# Fitting a nanobody to the strands of a YtkA-like domain

A surface made of β-strands poses a double chemical problem: its exposed backbone needs well-aligned hydrogen-bond partners, while its side chains mix greasy patches with charges. The target here is such a surface on a YtkA-like domain-containing protein from Staphylococcaceae, and the binder is a 113-residue nanobody. All structures and changes in binding come from computation, with nothing measured.

Target: MAGVNWEKAYHDLEEHIEAIMRETSNLVNNASPKLKLNDVYITKTDSLDVIIDATGERMEYAIDLIDRKGKMETIKTGYQKSNTFSFDIPDGRYSITAYAKESAKDNSRVFEKISVNFKRVQSNE

Starting nanobody: QVQLQESGGGLVQAGGSLRLSCAASGNISSDTQMGWYRQAPGKEREFVAAINGAGWTAYADSVKGRFTISRDNAKNTVYLQMNSLKPEDTAVYYCASMDDGYWGQGTQVTVSS

Computed backbone of the complex, before any changes:
Amino acid sequence: MAGVNWEKAYHDLEEHIEAIMRETSNLVNNASPKLKLNDVYITKTDSLDVIIDATGERMEYAIDLIDRKGKMETIKTGYQKSNTFSFDIPDGRYSITAYAKESAKDNSRVFEKISVNFKRVQSNE
Amino acid sequence: QVQLQESGGGLVQAGGSLRLSCAASGNISSDTQMGWYRQAPGKEREFVAAINGAGWTAYADSVKGRFTISRDNAKNTVYLQMNSLKPEDTAVYYCASMDDGYWGQGTQVTVSS
């Protein structure tokens, strides 16, 4: 005559294992940062400098810069690891589209478009 | 059909200078954006510098102030003047015609300390 309910003990162990597996999965999911573009910073000196503040893993960044005149001249950088760019461009008004993505994810990117008035800061006097 | 050929790479000590050239063997519009990219071993290709038809330039932050991109449309050639070279500049450097998607074969730049 057995005094131990081994069926219940086994079931209780399975429940604990399942609970641990669920908690571990939640911790892994919550630990990974989600791709987000937080802000785009502009510094205006002899050049137009752009810094992209985004969150994600193994980030790459790109800038498309277009003048807002009828000529619609453009310069595009393509993706790079650094979040900082420098443009030597004439005084004027520009549309900047800043892109950020995670390197291994071709279909997942974020972007922000901003308008910038640029006037070069004179260095003497 | 355009072919791009880089030259001017080599071995140089830190603090030194190199000038890369990219000659195009076909008709490239003077309005076409040209660029330089680099790839170090085990890393993805990354942006270095670009110049468009209007003479606007863009640089990666890591090379600003040290590298200068220029173009000579009469010679169908784009240049990258690289000054104050650092070991982290070691890579294969590629010339690209951005609008057309043409790439050169690359030229090796090695910077020793």

Numbering runs sequentially along each chain, without an antibody scheme. At the start, the binder's CDR2 residues T57 and Y59 pair backbone to backbone with target D88 and S86, and framework D61 does the same with target T84. Each mutant is built on the template, the best design so far, and compared with it.

## The CDR2 strand and its neighbours

With A54Y, T57V, A58H and Y59R, the binder is predicted to bind far less readily. No reliable pose emerges. The small A58 lies against target I75 and F87 in the template, so a bulky, polar histidine may fit poorly, though four substitutions share the result.

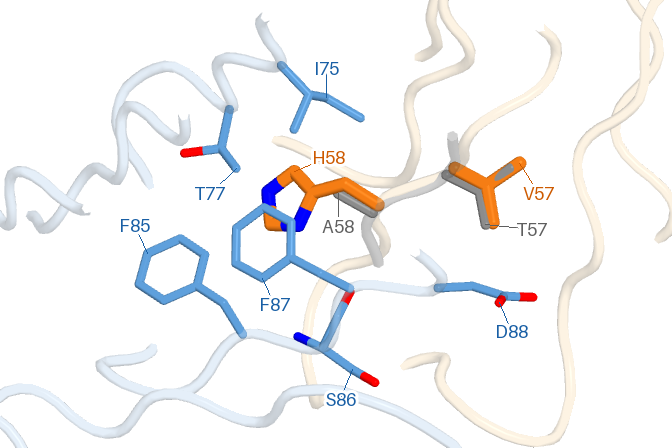
A58H and T57V on the template's pose near target I75, F87 and D88, with old side chains gray, new ones orange and target residues blue. The close-ups each come from a single predicted structure, whose polar contacts are dashed; a bond that most other predictions lack is treated as absent in the text.

The A50I, N52T, T57I, A58K variant is expected to bind far less tightly than the template. Its placement is uncertain. A50 and A58 both touch target I75 beforehand, and enlarging both could crowd it, while threonine may not reproduce N52's hydrogen bond to the target T74 backbone.

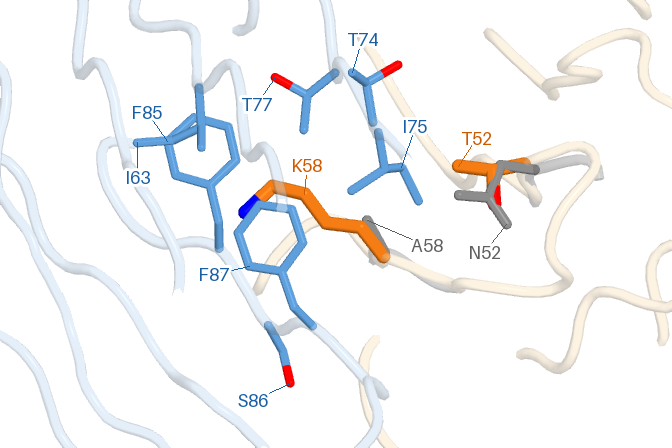
A58K and N52T on the template's pose near target T74, I75 and F87.

Against the target, W56N with T57K makes for a far worse predicted binder. The complex has no dependable geometry. The template's W56 rests on target L65, I75, I89, P90, Y94 and their polar neighbours, a surface that asparagine is probably too small and polar to cover.

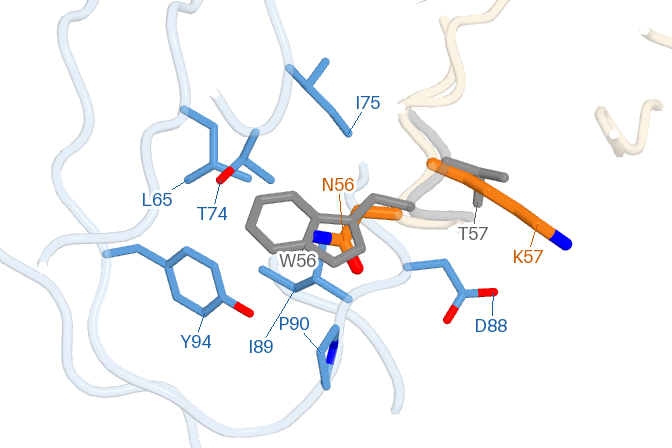
W56N and T57K near target L65, I75, D88 and Y94.

Given T57K and Y59T, the binder is computed to bind far more readily, and this becomes the template. Both backbone bonds, to target D88 and S86, persist, so the contacts do not explain the gain. Lysine might complement the acidic D88, but no salt bridge appears. Its acceptance here points to W56N as the previous mutant's likelier problem.

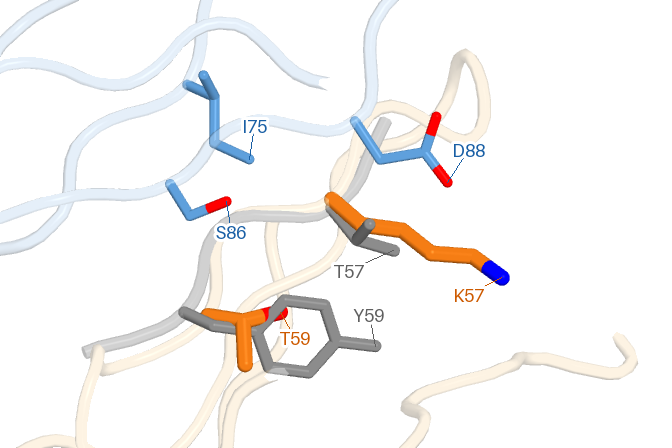
T57K and Y59T near target I75, S86 and D88.

The N52L, T59N variant should, by prediction, bind far less tightly. It finds no convincing pose. Leucine cannot make N52's side-chain hydrogen bond to the target T74 backbone, and asparagine favors strand geometry less than threonine does.

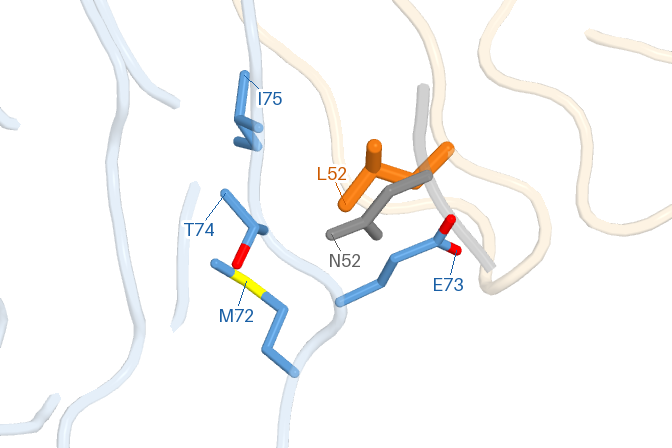
N52L near target E73, T74 and I75.

Together, G55D, K57G, A58V and T59S make for a far worse modelled binder. The nanobody docks differently, with V58 on target Y41, I51 and D53 instead of I75 and F87. A flexible glycine at 57 may loosen the strand that pairs with target D88.

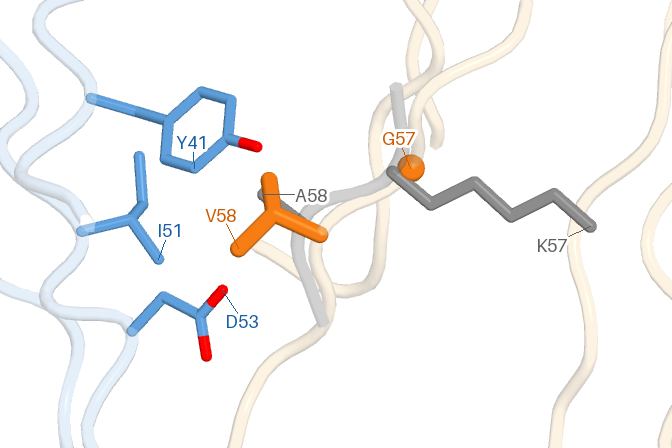
A58V and K57G near target Y41, I51 and D53, with the template laid onto the new pose.

## Around the tip of CDR2

Carrying Q33N, A54K, W56Y and A58V, the binder is predicted to engage far less readily. No pose is well supported. Shortening Q33 in CDR1 may put the target K76 backbone out of reach, and tyrosine offers less surface than tryptophan.

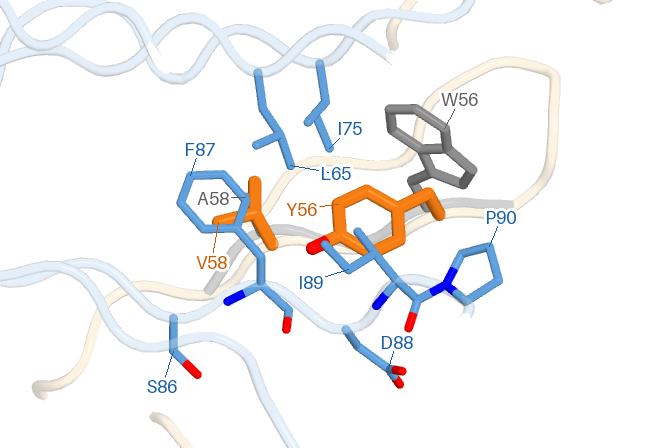
W56Y and A58V on the template's pose near target L65, I75, F87 and I89.

The G55A, T59S variant is expected to bind far less tightly. The pose shifts: binder A54 leaves target E73, and the backbone at 59 bonds to target R22 instead of S86. G55 only grazes target D88, so its value may lie in the backbone shape it allows, although T59S could equally be responsible.

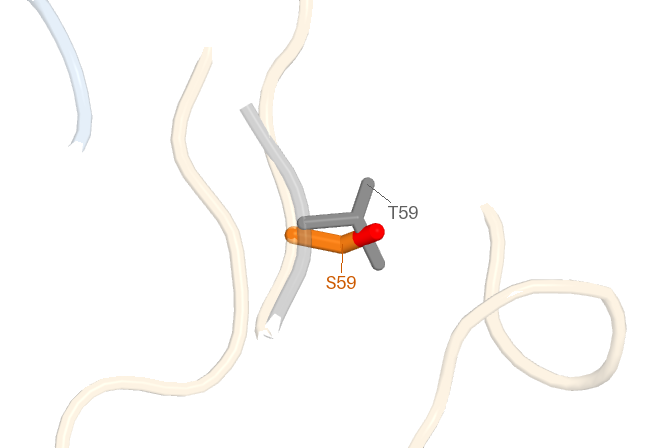
T59S, with the template laid onto the new pose and no target residue close enough to draw.

N52Y with W56F yields a far worse binder in the prediction. Its position on the target is unresolved. Phenylalanine keeps an aromatic ring at 56 but a smaller one, and tyrosine may be too long for N52's bond to target T74.

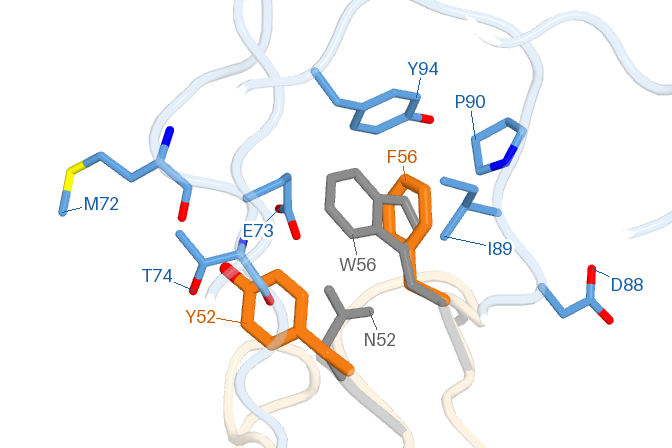
W56F and N52Y on the template's pose near target T74, I89, P90 and Y94.

After A54I and A58P, the binder is modelled to bind far less readily. No trustworthy complex forms. Proline lacks a backbone NH and may distort the strand between the bonds to target D88 and S86, while isoleucine adds greasy bulk beside the acidic target E73.

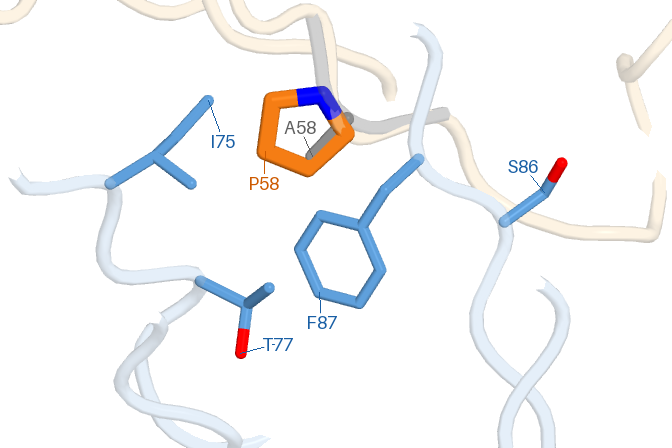
A58P on the template's pose near target I75, S86 and F87.

## The strand and the flanking loops

The K57R, A58V, T59Y, D100N variant is predicted to bind more tightly, and it becomes the template. Both backbone bonds hold, and V58 adds target T77 to alanine's contacts with I75 and F87. Binder N52 takes up packing on target I75 as Q33 gives it up, and binder E44 no longer sits near the like-charged target E60. Position 100, in CDR3, makes no lasting contact before or after. Fuller packing by valine is a plausible contributor, but it is not isolated, and A58V also appears in two earlier mutants that fare badly.

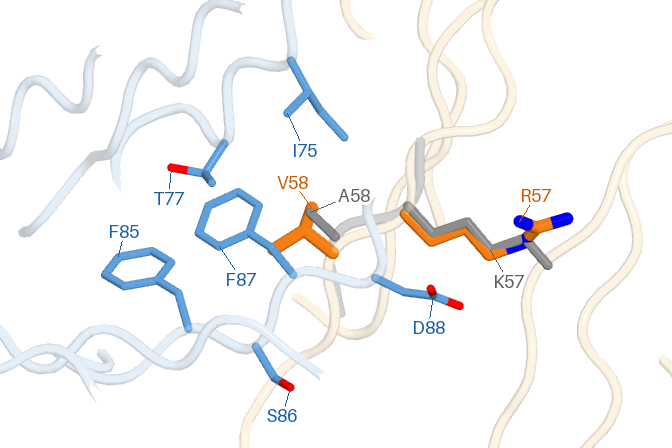
A58V and K57R near target I75, T77, F87 and D88.

Against the target, A50I, G55R, W56R and R57M make for a far worse computed binder. It docks elsewhere, with R56 forming a salt bridge to target D39 and a hydrogen bond to Y41. These apparently cannot replace the tryptophan's packing and the backbone bond to target D88.

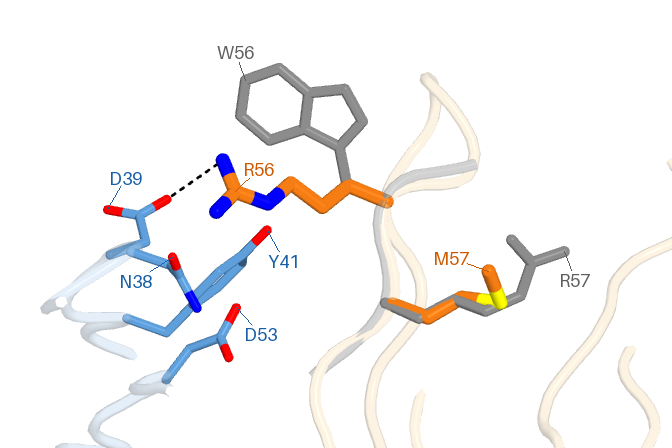
W56R and R57M near target D39 and Y41, with the template laid onto the new pose.

With Q33M and V58P, the binder is expected to bind far less readily. In a different pose, P58 lies on target Y41 and M33 just brushes T43. Methionine lacks the amide that bonds to the target K76 backbone, and proline may again disturb the strand.

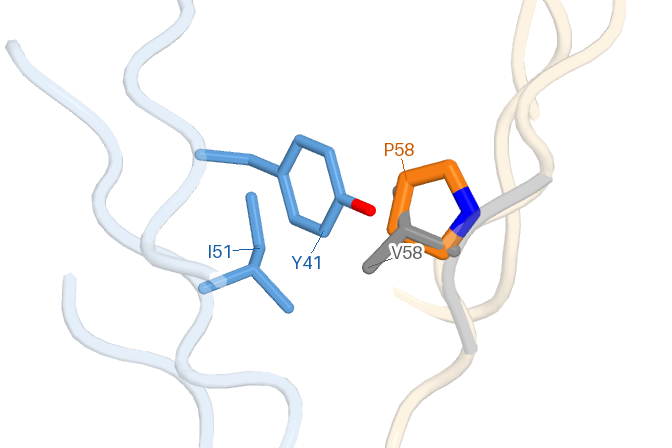
V58P near target Y41 and I51, with the template laid onto the new pose.

## Position 56 and its surroundings

The A54R, W56N, R57A, N100G variant is modelled to bind far less tightly. The pose slips, and none of the four new residues holds a contact. The binder also loses its hydrogen bonds to target K76 and T74 and the salt bridge from E44 to target K81, suggesting that these rely on a seated CDR2.

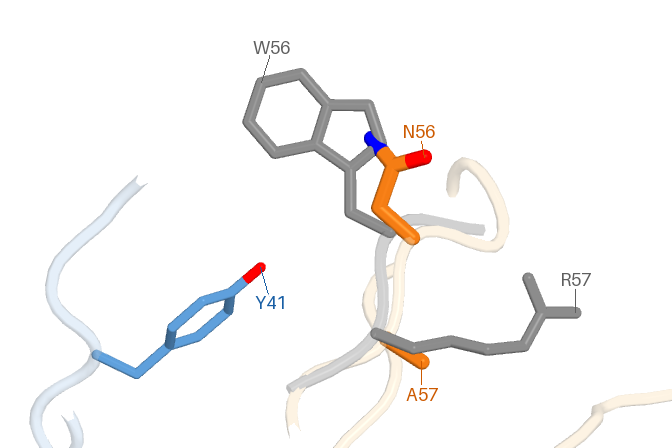
W56N and R57A near target Y41, with the template laid onto the new pose.

Combining Q33K, N52H, A54W and W56S gives a far worse predicted binder. The nanobody relocates, with K33 bonding to the target I42 backbone and H52 resting on Y41. Neither W54 nor S56 keeps hold of the target, so a tryptophan two positions away does not stand in for W56 here.

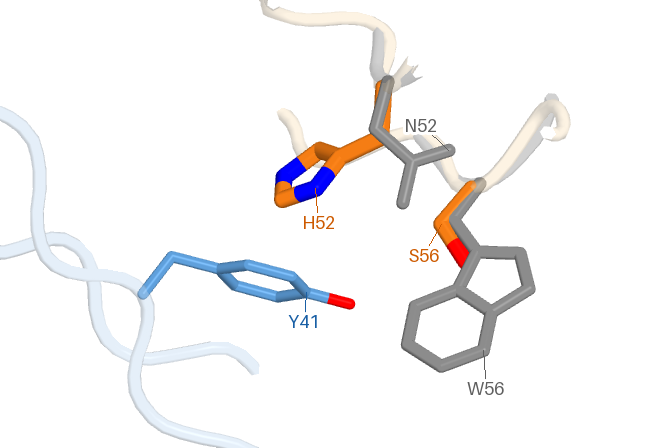
W56S and N52H near target Y41, with the template laid onto the new pose.

Bearing Q33T and W56E, the binder is computed to bind far less readily. The pose changes, leaving T33 without a steady partner and E56 only skimming target Y41. Glutamate probably suits the tryptophan's site poorly, since it is largely hydrophobic and bordered by the acidic target D67 and E73.

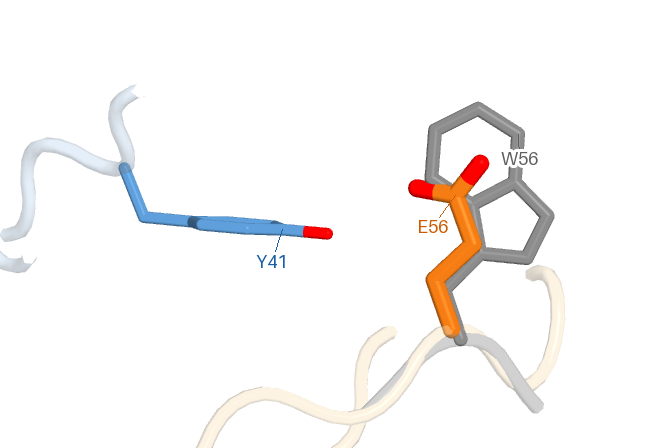
W56E near target Y41, with the template laid onto the new pose.

The A54R, W56Y, R57K, G101E variant is expected to bind far less tightly. No credible pose results. An earlier template accommodates K57, and G101 has no steady contact, so suspicion falls mainly on the bulk at 54 and the smaller ring at 56.

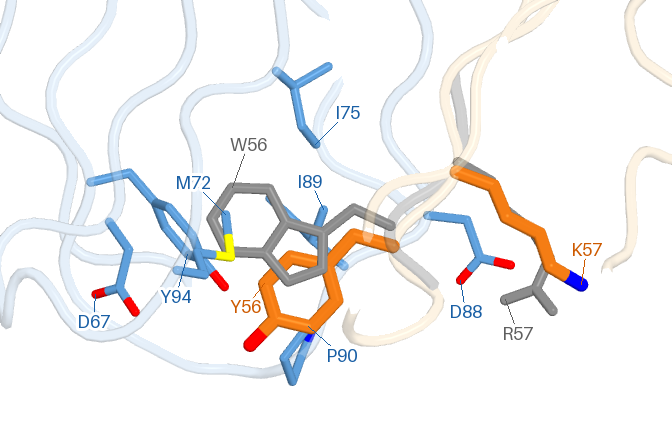
W56Y and R57K near target I75, D88, I89 and Y94.

## What the surface asks of a binder

The best design is the K57R, A58V, T59Y, D100N mutant, which differs from the start by T57R, A58V and D100N. It is predicted to bind far better than the start, with a confidently modelled interface.

Final nanobody: QVQLQESGGGLVQAGGSLRLSCAASGNISSDTQMGWYRQAPGKEREFVAAINGAGWRVYADSVKGRFTISRDNAKNTVYLQMNSLKPEDTAVYYCASMDNGYWGQGTQVTVSS

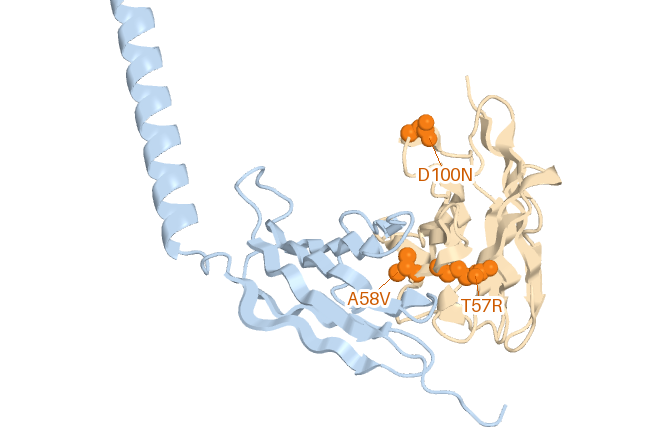
The final complex, with the target pale blue, the binder pale orange and side chains that differ from the start as orange spheres.

The predictions favor a CDR2 strand whose backbone pairs with target D88 and S86. The improved designs carry lysine or arginine at binder position 57 and threonine or tyrosine at 59. Between them, a compact nonpolar side chain at 58, valine or alanine, covers target I75 and F87. They also favor tryptophan at 56 across the patch around target L65, I89, P90 and Y94: every mutant that replaces it fares far worse, though none replaces it alone.

Around this core, the favored designs keep the amides of Q33 and N52 for the backbone of target K76 and T74, with small residues at 50, 54 and 55. Framework E44 and K64 supply opposite charges for target K81 and D49. On the evidence of these combined substitutions, the predictions argue against proline or glycine in the pairing strand, large side chains at 54 or 58, and the loss of the tryptophan or either amide.